Side-chain swaps in a nanobody designed against an archaeal RelE/ParE toxin

The target is an archaeal type II toxin-antitoxin system RelE/ParE family toxin, or possibly one domain of it.

Target sequence: MNAEKTKQKLIEIFGDQIKFNKEFDKIFENLKKNMQSEFILWCTRCYENKELGSVPPKKEFRHLYVFFRKIGSGIRVVLIKEQNSHFISLILNNHKAYDDERIKLGYKKSSYYGS

Starting nanobody, numbered sequentially along the chain: QVKLEESGGGSVQTGGSLRLTCAASGRTSSVNSMGWFRQAPGKEREFVSGINRLYGFTGYADSVKGRFTISRDNAKNTVDLQMNSLKPEDTAIYYCAAGRRLLLFDSESVMDYWGQGTQVTVSS

A model of the two together, with the target as the first chain:
Amino acid sequence: MNAEKTKQKLIEIFGDQIKFNKEFDKIFENLKKNMQSEFILWCTRCYENKELGSVPPKKEFRHLYVFFRKIGSGIRVVLIKEQNSHFISLILNNHKAYDDERIKLGYKKSSYYGS
Amino acid sequence: QVKLEESGGGSVQTGGSLRLTCAASGRTSSVNSMGWFRQAPGKEREFVSGINRLYGFTGYADSVKGRFTISRDNAKNTVDLQMNSLKPEDTAIYYCAAGRRLLLFDSESVMDYWGQGTQVTVSS
Repeated sequence: MNAEKTKQKLIEIFGDQIKFNKEFDKIFENLKKNMQSEFILWCTRCYENKELGSVPPKKEFRHLYVFFRKIGSGIRVVLIKEQNSHFISLILNNHKAYDDERIKLGYKKSSYYGS
Repeated sequence: QVKLEESGGGSVQTGGSLRLTCAASGRTSSVNSMGWFRQAPGKEREFVSGINRLYGFTGYADSVKGRFTISRDNAKNTVDLQMNSLKPEDTAIYYCAAGRRLLLFDSESVMDYWGQGTQVTVSS
């Protein structure tokens, strides 16, 4: 499934208030089909409150709820929820980019093996 | 405790361009979004454009999409609105607004801080 079709599917689930990082299209379209399906299923489960997330440690972000997941061996995905009405989906293909996102929100860097 | 100061307003002919700037000062660590609203004579204030601090995601009213571009300078705590292909219908007082919400910035009710406004006039 190409990135535009996937974004439309996610917009049907989340509403038109979901945003995607600028690297989303390139990274998503290079994923194997099973990883694309895992991403979409995970996003759906996050929306349905069937995945465990957390409130960011930084005080200025305590109104957010954030989910993290590894997909395959090198892809990290983040879903940020603001008041159940606005969402950011990040898809990241390297450990530094993922750590940078965690640090922005006040989380610790991930461990070498996947935290 | 956030102060917003607009600049760059003025008069221009149809098809012209203007660039508005809003500078935020004070306790800006709580500012997670900034944007522009406008009010024409006899109309309600309406959303024009907004941008979030962390990721730079933008939003635009349909009436300005493709003509206006919002951008942010995190080091200066400013946002700019580049307005191209201006029309008489764009004539309004333009207000900078800032809020504590990250993605929710397209409604007056969610913005916490407001500037004094700057006049933009587009003549035929």

All structures and outcomes here are computed predictions, and none has been tested by experiment.

The first variant changes the nanobody's asparagine 32 to glutamine in CDR1 and leucine 104 to aspartate in CDR3. Asn32 only grazes the target's Glu60, Phe61 and His63, while Leu104 rests on target His86 and makes a backbone hydrogen bond to target Glu82. The pair is predicted to boost binding and becomes the parent sequence. Gln32 lies against target Phe61, and Asp104 hydrogen-bonds to target Ser85. These gains may outweigh placing aspartate near the similarly charged Glu82.

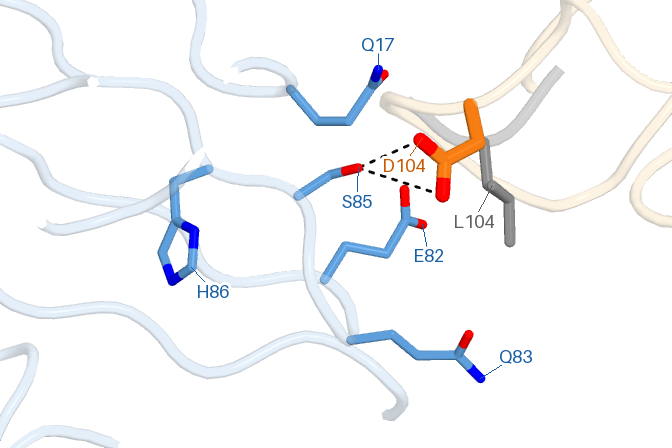
Leucine 104 to aspartate is shown near target Glu82, Ser85 and His86, with the old side chain gray, the new one orange and target residues blue. These views use one predicted model apiece and draw its polar contacts as dashes; the text counts only contacts that most of the models share.

The next variant takes leucine 54 to arginine in CDR2 and leucine 102 to valine in CDR3. Leu54 contacts the target's Phe61 and Lys104, and the backbone of Leu102 bonds to target Glu82. This is computed to be strongly unfavorable, and the parent sequence stands. No reliable placement emerges, though repulsion between Arg54 and the target's lysine is one possibility.

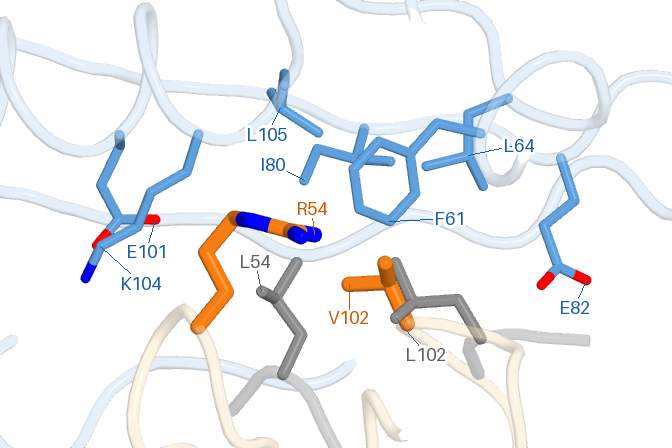
Leucine 54 to arginine and leucine 102 to valine appear with target Phe61, Glu82 and Lys104.

Leucine 54 to phenylalanine is then paired with arginine 101 to lysine in CDR3. The leucine lies against target Phe61 and Lys104, and the arginine against target Glu82 and Gln83. The swaps are predicted to diminish binding and are dropped. Lys101 stays beside Glu82 and hydrogen-bonds to Gln83, but Phe54 keeps only the Lys104 contact. Losing Phe61 may be the cost, although the two swaps cannot be separated.

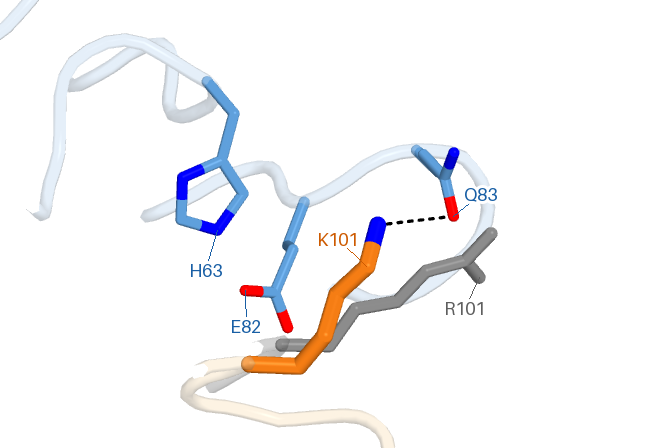
Arginine 101 to lysine is shown beside target His63, Glu82 and Gln83.

Another variant combines leucine 102 to lysine with aspartate 104 to glutamate. Leu102 bonds through its backbone to target Glu82, and Asp104 sits near that acid while bonding to target Ser85. Predicted binding diminishes sharply, so neither swap is kept. The binding mode becomes uncertain. Lysine may be too polar for its position, or the longer glutamate may press its charge closer to Glu82.

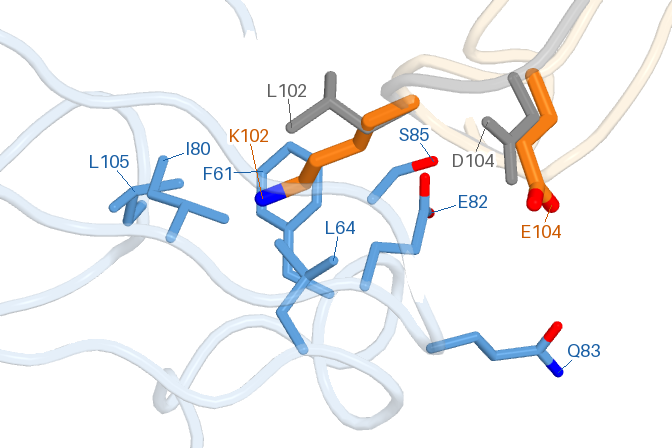
Leucine 102 to lysine and aspartate 104 to glutamate are overlaid on the parent pose near target Leu64, Glu82 and Ser85.

Tyrosine 55 to tryptophan in CDR2 comes with arginine 101 to serine and leucine 103 to phenylalanine in CDR3. Tyr55 touches the target's Ile80 and Phe87 and hydrogen-bonds to its helical Glu101. Arg101 meets target Glu82 and Gln83, while Leu103 bonds through its backbone to Glu82 and lies along target Ser85, His86 and Phe87. The set is computed to be highly unfavorable and is discarded. Without a dependable model of the complex, no single swap can be blamed.

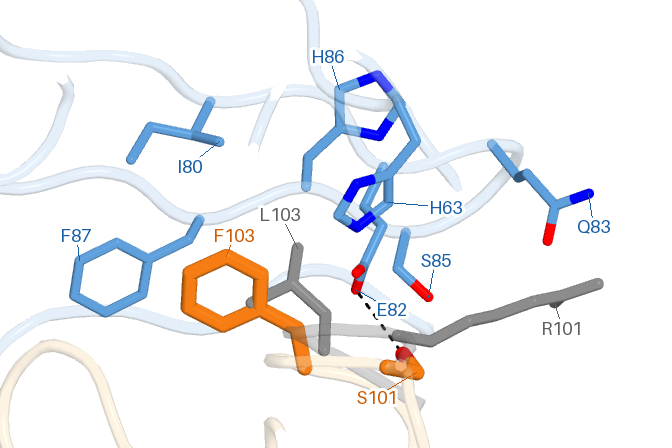
Leucine 103 to phenylalanine and arginine 101 to serine appear with target Glu82, Gln83 and Phe87.

The following variant changes tyrosine 55 to phenylalanine and leucine 102 to tyrosine. Tyr55 hydrogen-bonds to target Glu101 beside target Ile80 and Phe87, and Leu102 has its backbone bond to target Glu82. Together they are predicted to diminish binding greatly, leaving the parent sequence unchanged. The nanobody has no well-defined position. Phenylalanine lacks the hydroxyl that can bond to Glu101, which may matter, as may the added bulk of Tyr102.

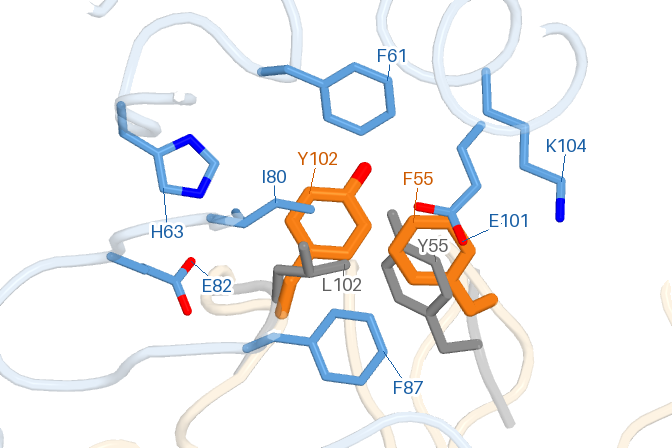
Tyrosine 55 to phenylalanine and leucine 102 to tyrosine are shown near target Glu82, Phe87 and Glu101.

Within CDR3, leucine 102 to isoleucine joins leucine 103 to phenylalanine and aspartate 104 to arginine. Both leucines make backbone bonds to target Glu82, Leu103 also lines target Ser85, His86 and Phe87, and Asp104 bonds to Ser85. The combination is computed to be favorable and becomes the parent sequence. Both backbone bonds survive, Ile102 reaches target Phe61 and Leu64, and Phe103 settles against target Ile80, Glu82 and Phe87. Arg104 makes only glancing contact, but the nanobody's Arg101 gains a salt bridge to Glu82. Better hydrophobic packing and removal of a repelling charge probably both contribute.

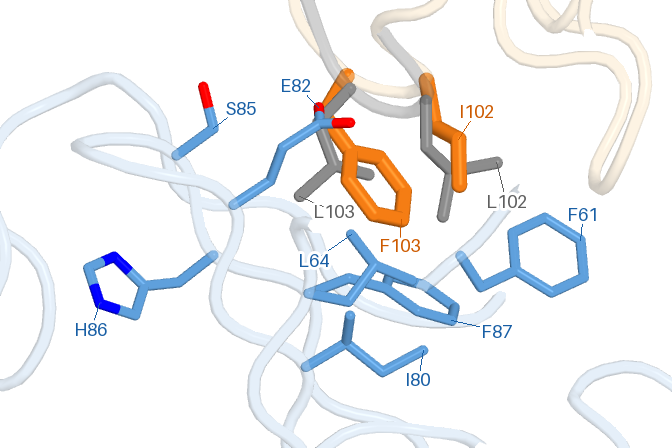
Leucine 102 to isoleucine and leucine 103 to phenylalanine appear with target Phe61, Leu64, Ile80, Glu82 and Phe87.

Leucine 54 to isoleucine, phenylalanine 57 to tryptophan and arginine 101 to asparagine follow together. In CDR2, Leu54 touches target Phe61 and Lys104, and Phe57 touches target Lys19 and Phe87. Arg101 pairs with target Glu82 and hydrogen-bonds to target Gln83. A steep fall in binding is predicted, and the variant is set aside. Its placement is unreliable. Neutral asparagine cannot form the salt bridge, a plausible but unisolated cause.

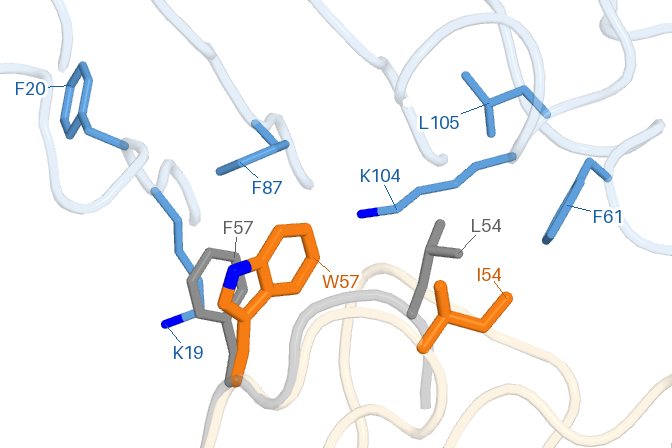
Phenylalanine 57 to tryptophan and leucine 54 to isoleucine are overlaid on the parent pose near target Lys19, Phe61, Phe87 and Lys104.

The next pair is tyrosine 55 to tryptophan and arginine 101 to lysine. These replace a hydrogen bond donor to target Glu101 and the salt-bridge partner of target Glu82. The result is computed to be very unfavorable, and the parent sequence is retained. No trustworthy arrangement is found. Each swap preserves aromatic character or charge, which suggests that exact shape matters at one or both positions.

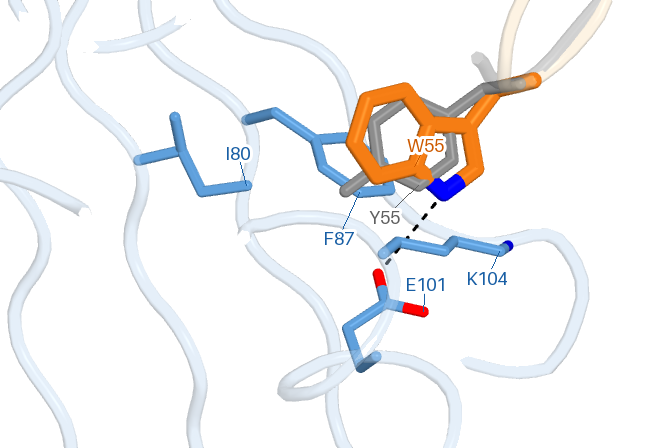
Tyrosine 55 to tryptophan is shown among target Ile80, Phe87, Glu101 and Lys104.

Phenylalanine 57 to tyrosine is tested with arginine 104 to threonine. Phe57 rests against the target's Lys19 and Phe87, whereas Arg104 only brushes its Gln17, Glu82 and Ser85. The swaps are predicted to diminish binding markedly and are not kept. Thr104 hydrogen-bonds to Ser85, but Tyr57 loses Phe87, and the nanobody's Arg101 loses its salt bridge to Glu82. The new bond apparently cannot offset those losses.

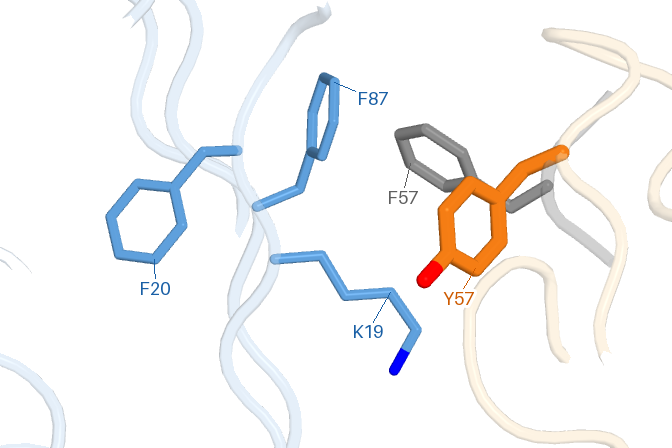
Phenylalanine 57 to tyrosine appears beside target Lys19, Phe20 and Phe87.

A further variant changes leucine 54 to tryptophan, tyrosine 55 to arginine and arginine 104 to tryptophan. Leu54 meets target Phe61 and Lys104, Tyr55 meets target Ile80, Phe87 and Glu101, and Arg104 has little contact. This set is computed to be strongly unfavorable and is dropped. The model cannot place it with confidence. Arginine could in principle pair with Glu101, but may replace the tyrosine ring poorly, and the tryptophans may crowd the interface.

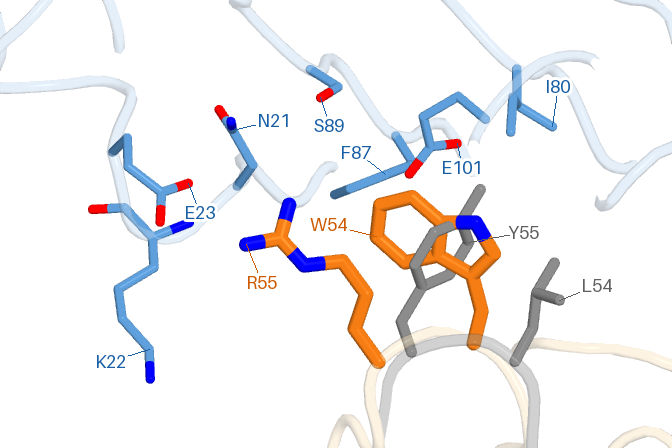
Leucine 54 to tryptophan and tyrosine 55 to arginine are overlaid on the parent pose near target Ile80, Phe87 and Glu101.

In CDR2, asparagine 52 to aspartate accompanies leucine 54 to proline. Asn52 has no persistent target contact, and Leu54 lies against target Phe61 and Lys104. The pair is predicted to boost binding and is carried forward as the parent sequence. Asp52 also lacks steady contact, while Pro54 keeps Phe61 and makes a backbone hydrogen bond to Lys104. The nanobody's Gln32 exchanges Phe61 for a bond to the backbone of target Glu60, its Tyr55 shifts from target Ile80 to Lys104, and its Phe103 reaches target Lys19. Proline may stiffen the loop in a useful shape, though Asp52 could also help indirectly.

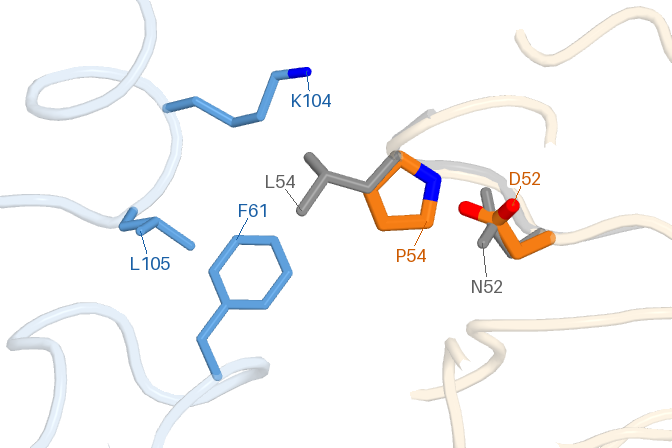
Leucine 54 to proline and asparagine 52 to aspartate are shown with target Phe61, Lys104 and Leu105.

Arginine 100 to threonine in CDR3 is combined with isoleucine 102 to methionine and phenylalanine 103 to tyrosine. Arg100 skims target His63 and Glu82, Ile102 contacts target Phe61 and Leu64, and Phe103 contacts target Lys19, Ile80, Glu82 and Phe87. Binding is predicted to diminish greatly, so the parent sequence stays. The complex is poorly defined. A flexible methionine or an added hydroxyl may disturb the largely hydrophobic fit.

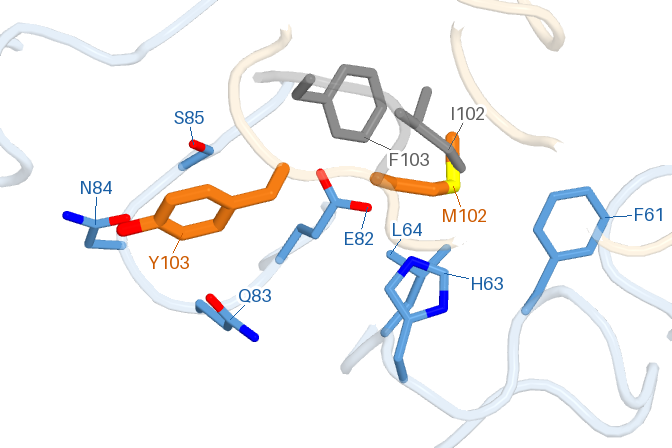
Phenylalanine 103 to tyrosine and isoleucine 102 to methionine are overlaid on the parent pose near target Phe61, Leu64 and Glu82.

The next variant carries phenylalanine 57 to leucine, arginine 100 to serine and arginine 101 to glutamine. Phe57 touches target Lys19 and Phe87, and Arg100 lies loosely by target His63 and Glu82. Arg101 forms the Glu82 salt bridge and hydrogen-bonds to target Gln83 and Ser85. The swaps are computed to be highly unfavorable and are discarded. No clear binding mode remains, perhaps because positive charge is stripped from around Glu82 as an aromatic ring is lost.

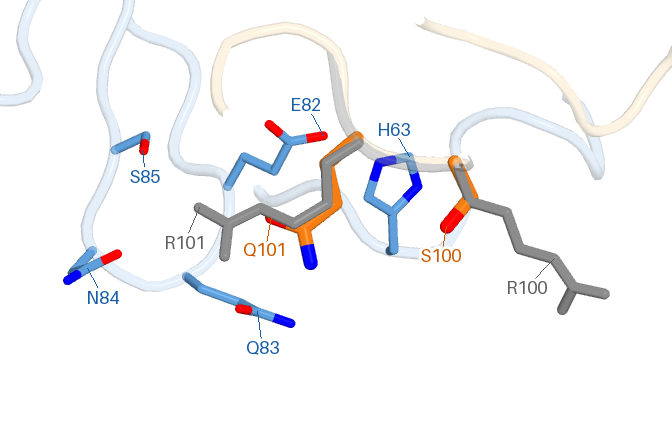
Arginine 101 to glutamine and arginine 100 to serine are overlaid on the parent pose near target His63, Glu82, Gln83 and Ser85.

Tyrosine 55 to isoleucine is paired with arginine 100 to tyrosine. Tyr55 lies against target Phe87 and Lys104 and bonds to target Glu101, while Arg100 just reaches target His63 and Glu82. The prediction is for much diminished binding, and neither swap is adopted. The nanobody's position is uncertain. Isoleucine offers neither a ring nor a side-chain donor for Glu101, which may explain part of the loss.

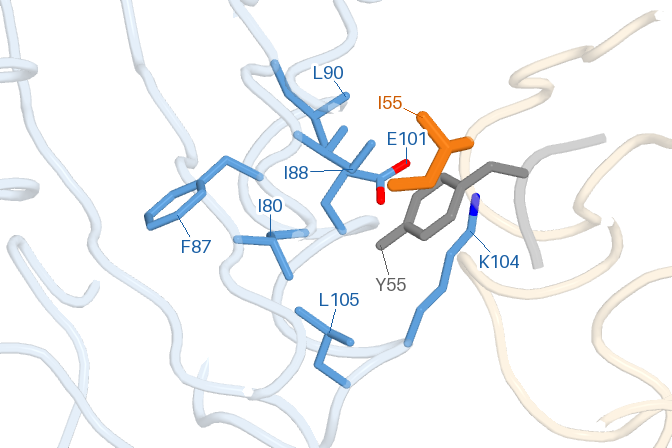
Tyrosine 55 to isoleucine appears among target Ile80, Phe87, Glu101 and Lys104.

Proline 54 to isoleucine then joins tyrosine 55 to tryptophan and arginine 101 to serine. Pro54 touches target Phe61 and bonds to target Lys104, Tyr55 bonds to target Glu101, and Arg101 engages target Glu82, Gln83 and Ser85. The variant is computed to be very unfavorable and is not kept. Trp55 retains the Glu101 bond and adds target Ile80 and Leu105. However, Ile54 lacks the Lys104 bond, and Ser101 offers only a hydrogen bond to Glu82. The lost polar interactions probably outweigh the extra packing.

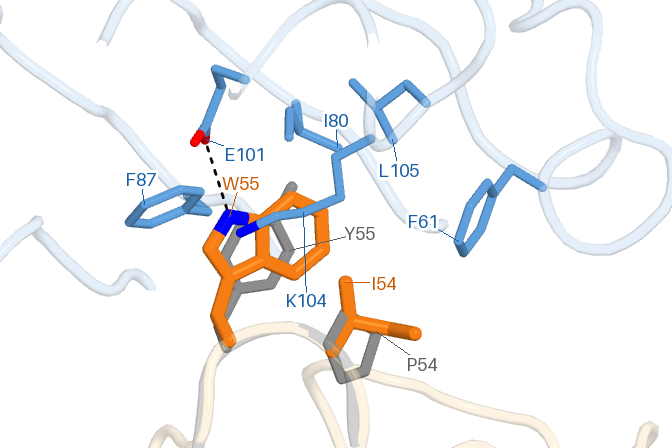
Tyrosine 55 to tryptophan and proline 54 to isoleucine are shown with target Phe61, Glu101, Lys104 and Leu105.

Another pair is proline 54 to glutamate and arginine 101 to histidine. The proline contacts target Phe61 and Lys104, and the arginine binds target Glu82, Gln83 and Ser85. These swaps are predicted to diminish binding substantially, and the parent sequence holds. Glu54 preserves both contacts, including the backbone bond, but His101 merely rests against Glu82. The nanobody's Gln32 also loses its bond to target Glu60. Histidine, shorter and mostly uncharged, is the likelier cause.

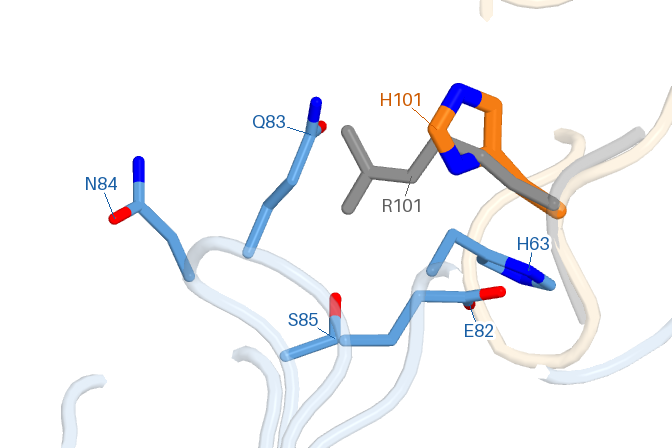
Arginine 101 to histidine appears beside target Glu82, Gln83 and Ser85.

Glutamine 32 to arginine is tested with arginine 101 to tyrosine. Gln32 bonds to the backbone of target Glu60, and Arg101 anchors the polar contacts with target Glu82, Gln83 and Ser85. The outcome is computed to be strongly unfavorable, and both swaps are dropped. Arg32 keeps the Glu60 bond and adds target His63, but Tyr101 touches Glu82 and Gln83 without bonding. The nanobody's Tyr55 and Phe57 slip off target Phe87 toward target Ile80 and Ile88, respectively. Losing the arginine anchor may let the interface shift.

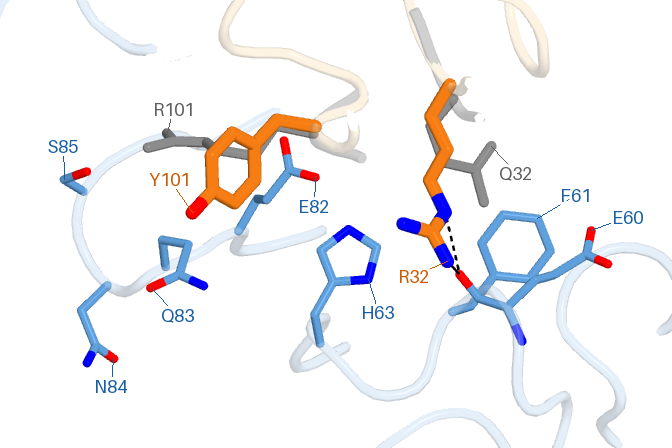
Arginine 101 to tyrosine and glutamine 32 to arginine are shown with target Glu60, His63, Glu82 and Gln83.

Tyrosine 55 to tryptophan is also combined with arginine 100 to threonine. Tyr55 contacts target Phe87, Glu101 and Lys104, and Arg100 grazes target His63 and Glu82. The pair is predicted to diminish binding severely and is set aside. Trp55 keeps the Glu101 bond and reaches target Ile80, Ile88 and Leu105, while Thr100 has no steady contact. Both Trp55 and the nanobody's Phe57 leave Phe87, and its Gln32 loses target Glu60. The larger ring may displace the interface, though the missing Arg100 charge could also matter.

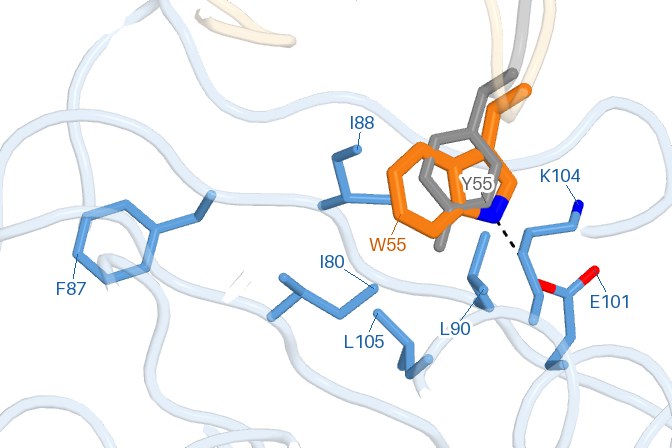
Tyrosine 55 to tryptophan appears among target Ile80, Phe87, Ile88, Glu101 and Leu105.

The best design is the standing parent sequence, which differs from the start by Gln32, Asp52, Pro54, Ile102, Phe103 and Arg104. Its interface is modelled with confidence, and it is computed to be far more favorable than the starting nanobody.

Final sequence: QVKLEESGGGSVQTGGSLRLTCAASGRTSSVQSMGWFRQAPGKEREFVSGIDRPYGFTGYADSVKGRFTISRDNAKNTVDLQMNSLKPEDTAIYYCAAGRRIFRFDSESVMDYWGQGTQVTVSS

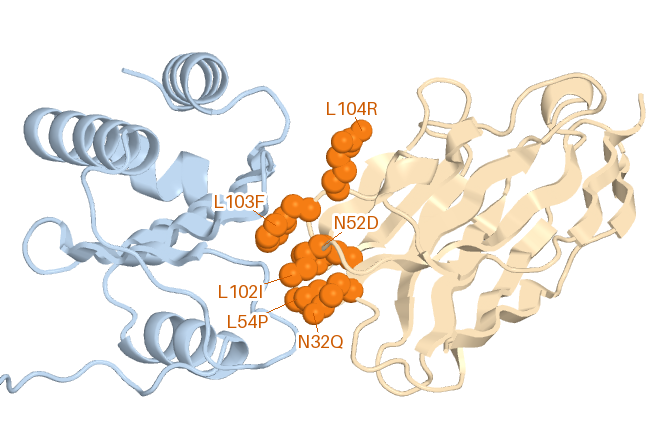
The whole final complex is shown with the target pale blue, the nanobody pale orange and side chains that differ from the start as orange spheres.

The predictions favor a binder that grips target Glu82 with a salt bridge from Arg101 and backbone bonds from Ile102 and Phe103. Those hydrophobic side chains cover target Phe61 and Leu64, and target Ile80 and Phe87, respectively. In CDR2 they favor compact Pro54 against target Phe61, Tyr55 bonding to target Glu101, and Phe57 against target Lys19 and Phe87. In CDR1, Gln32 supplies a hydrogen bond to the backbone of target Glu60.

Every variant that replaces the nanobody's Tyr55, Phe57, Arg100 or Arg101 is computed to be unfavorable, even when the swap is conservative. Since swaps always come in groups, each individual preference remains an inference. Overall, the predictions argue against removing positive charge near target Glu82, placing large rings at binder position 54, and seeking extra contact at the expense of the packing around target Phe87.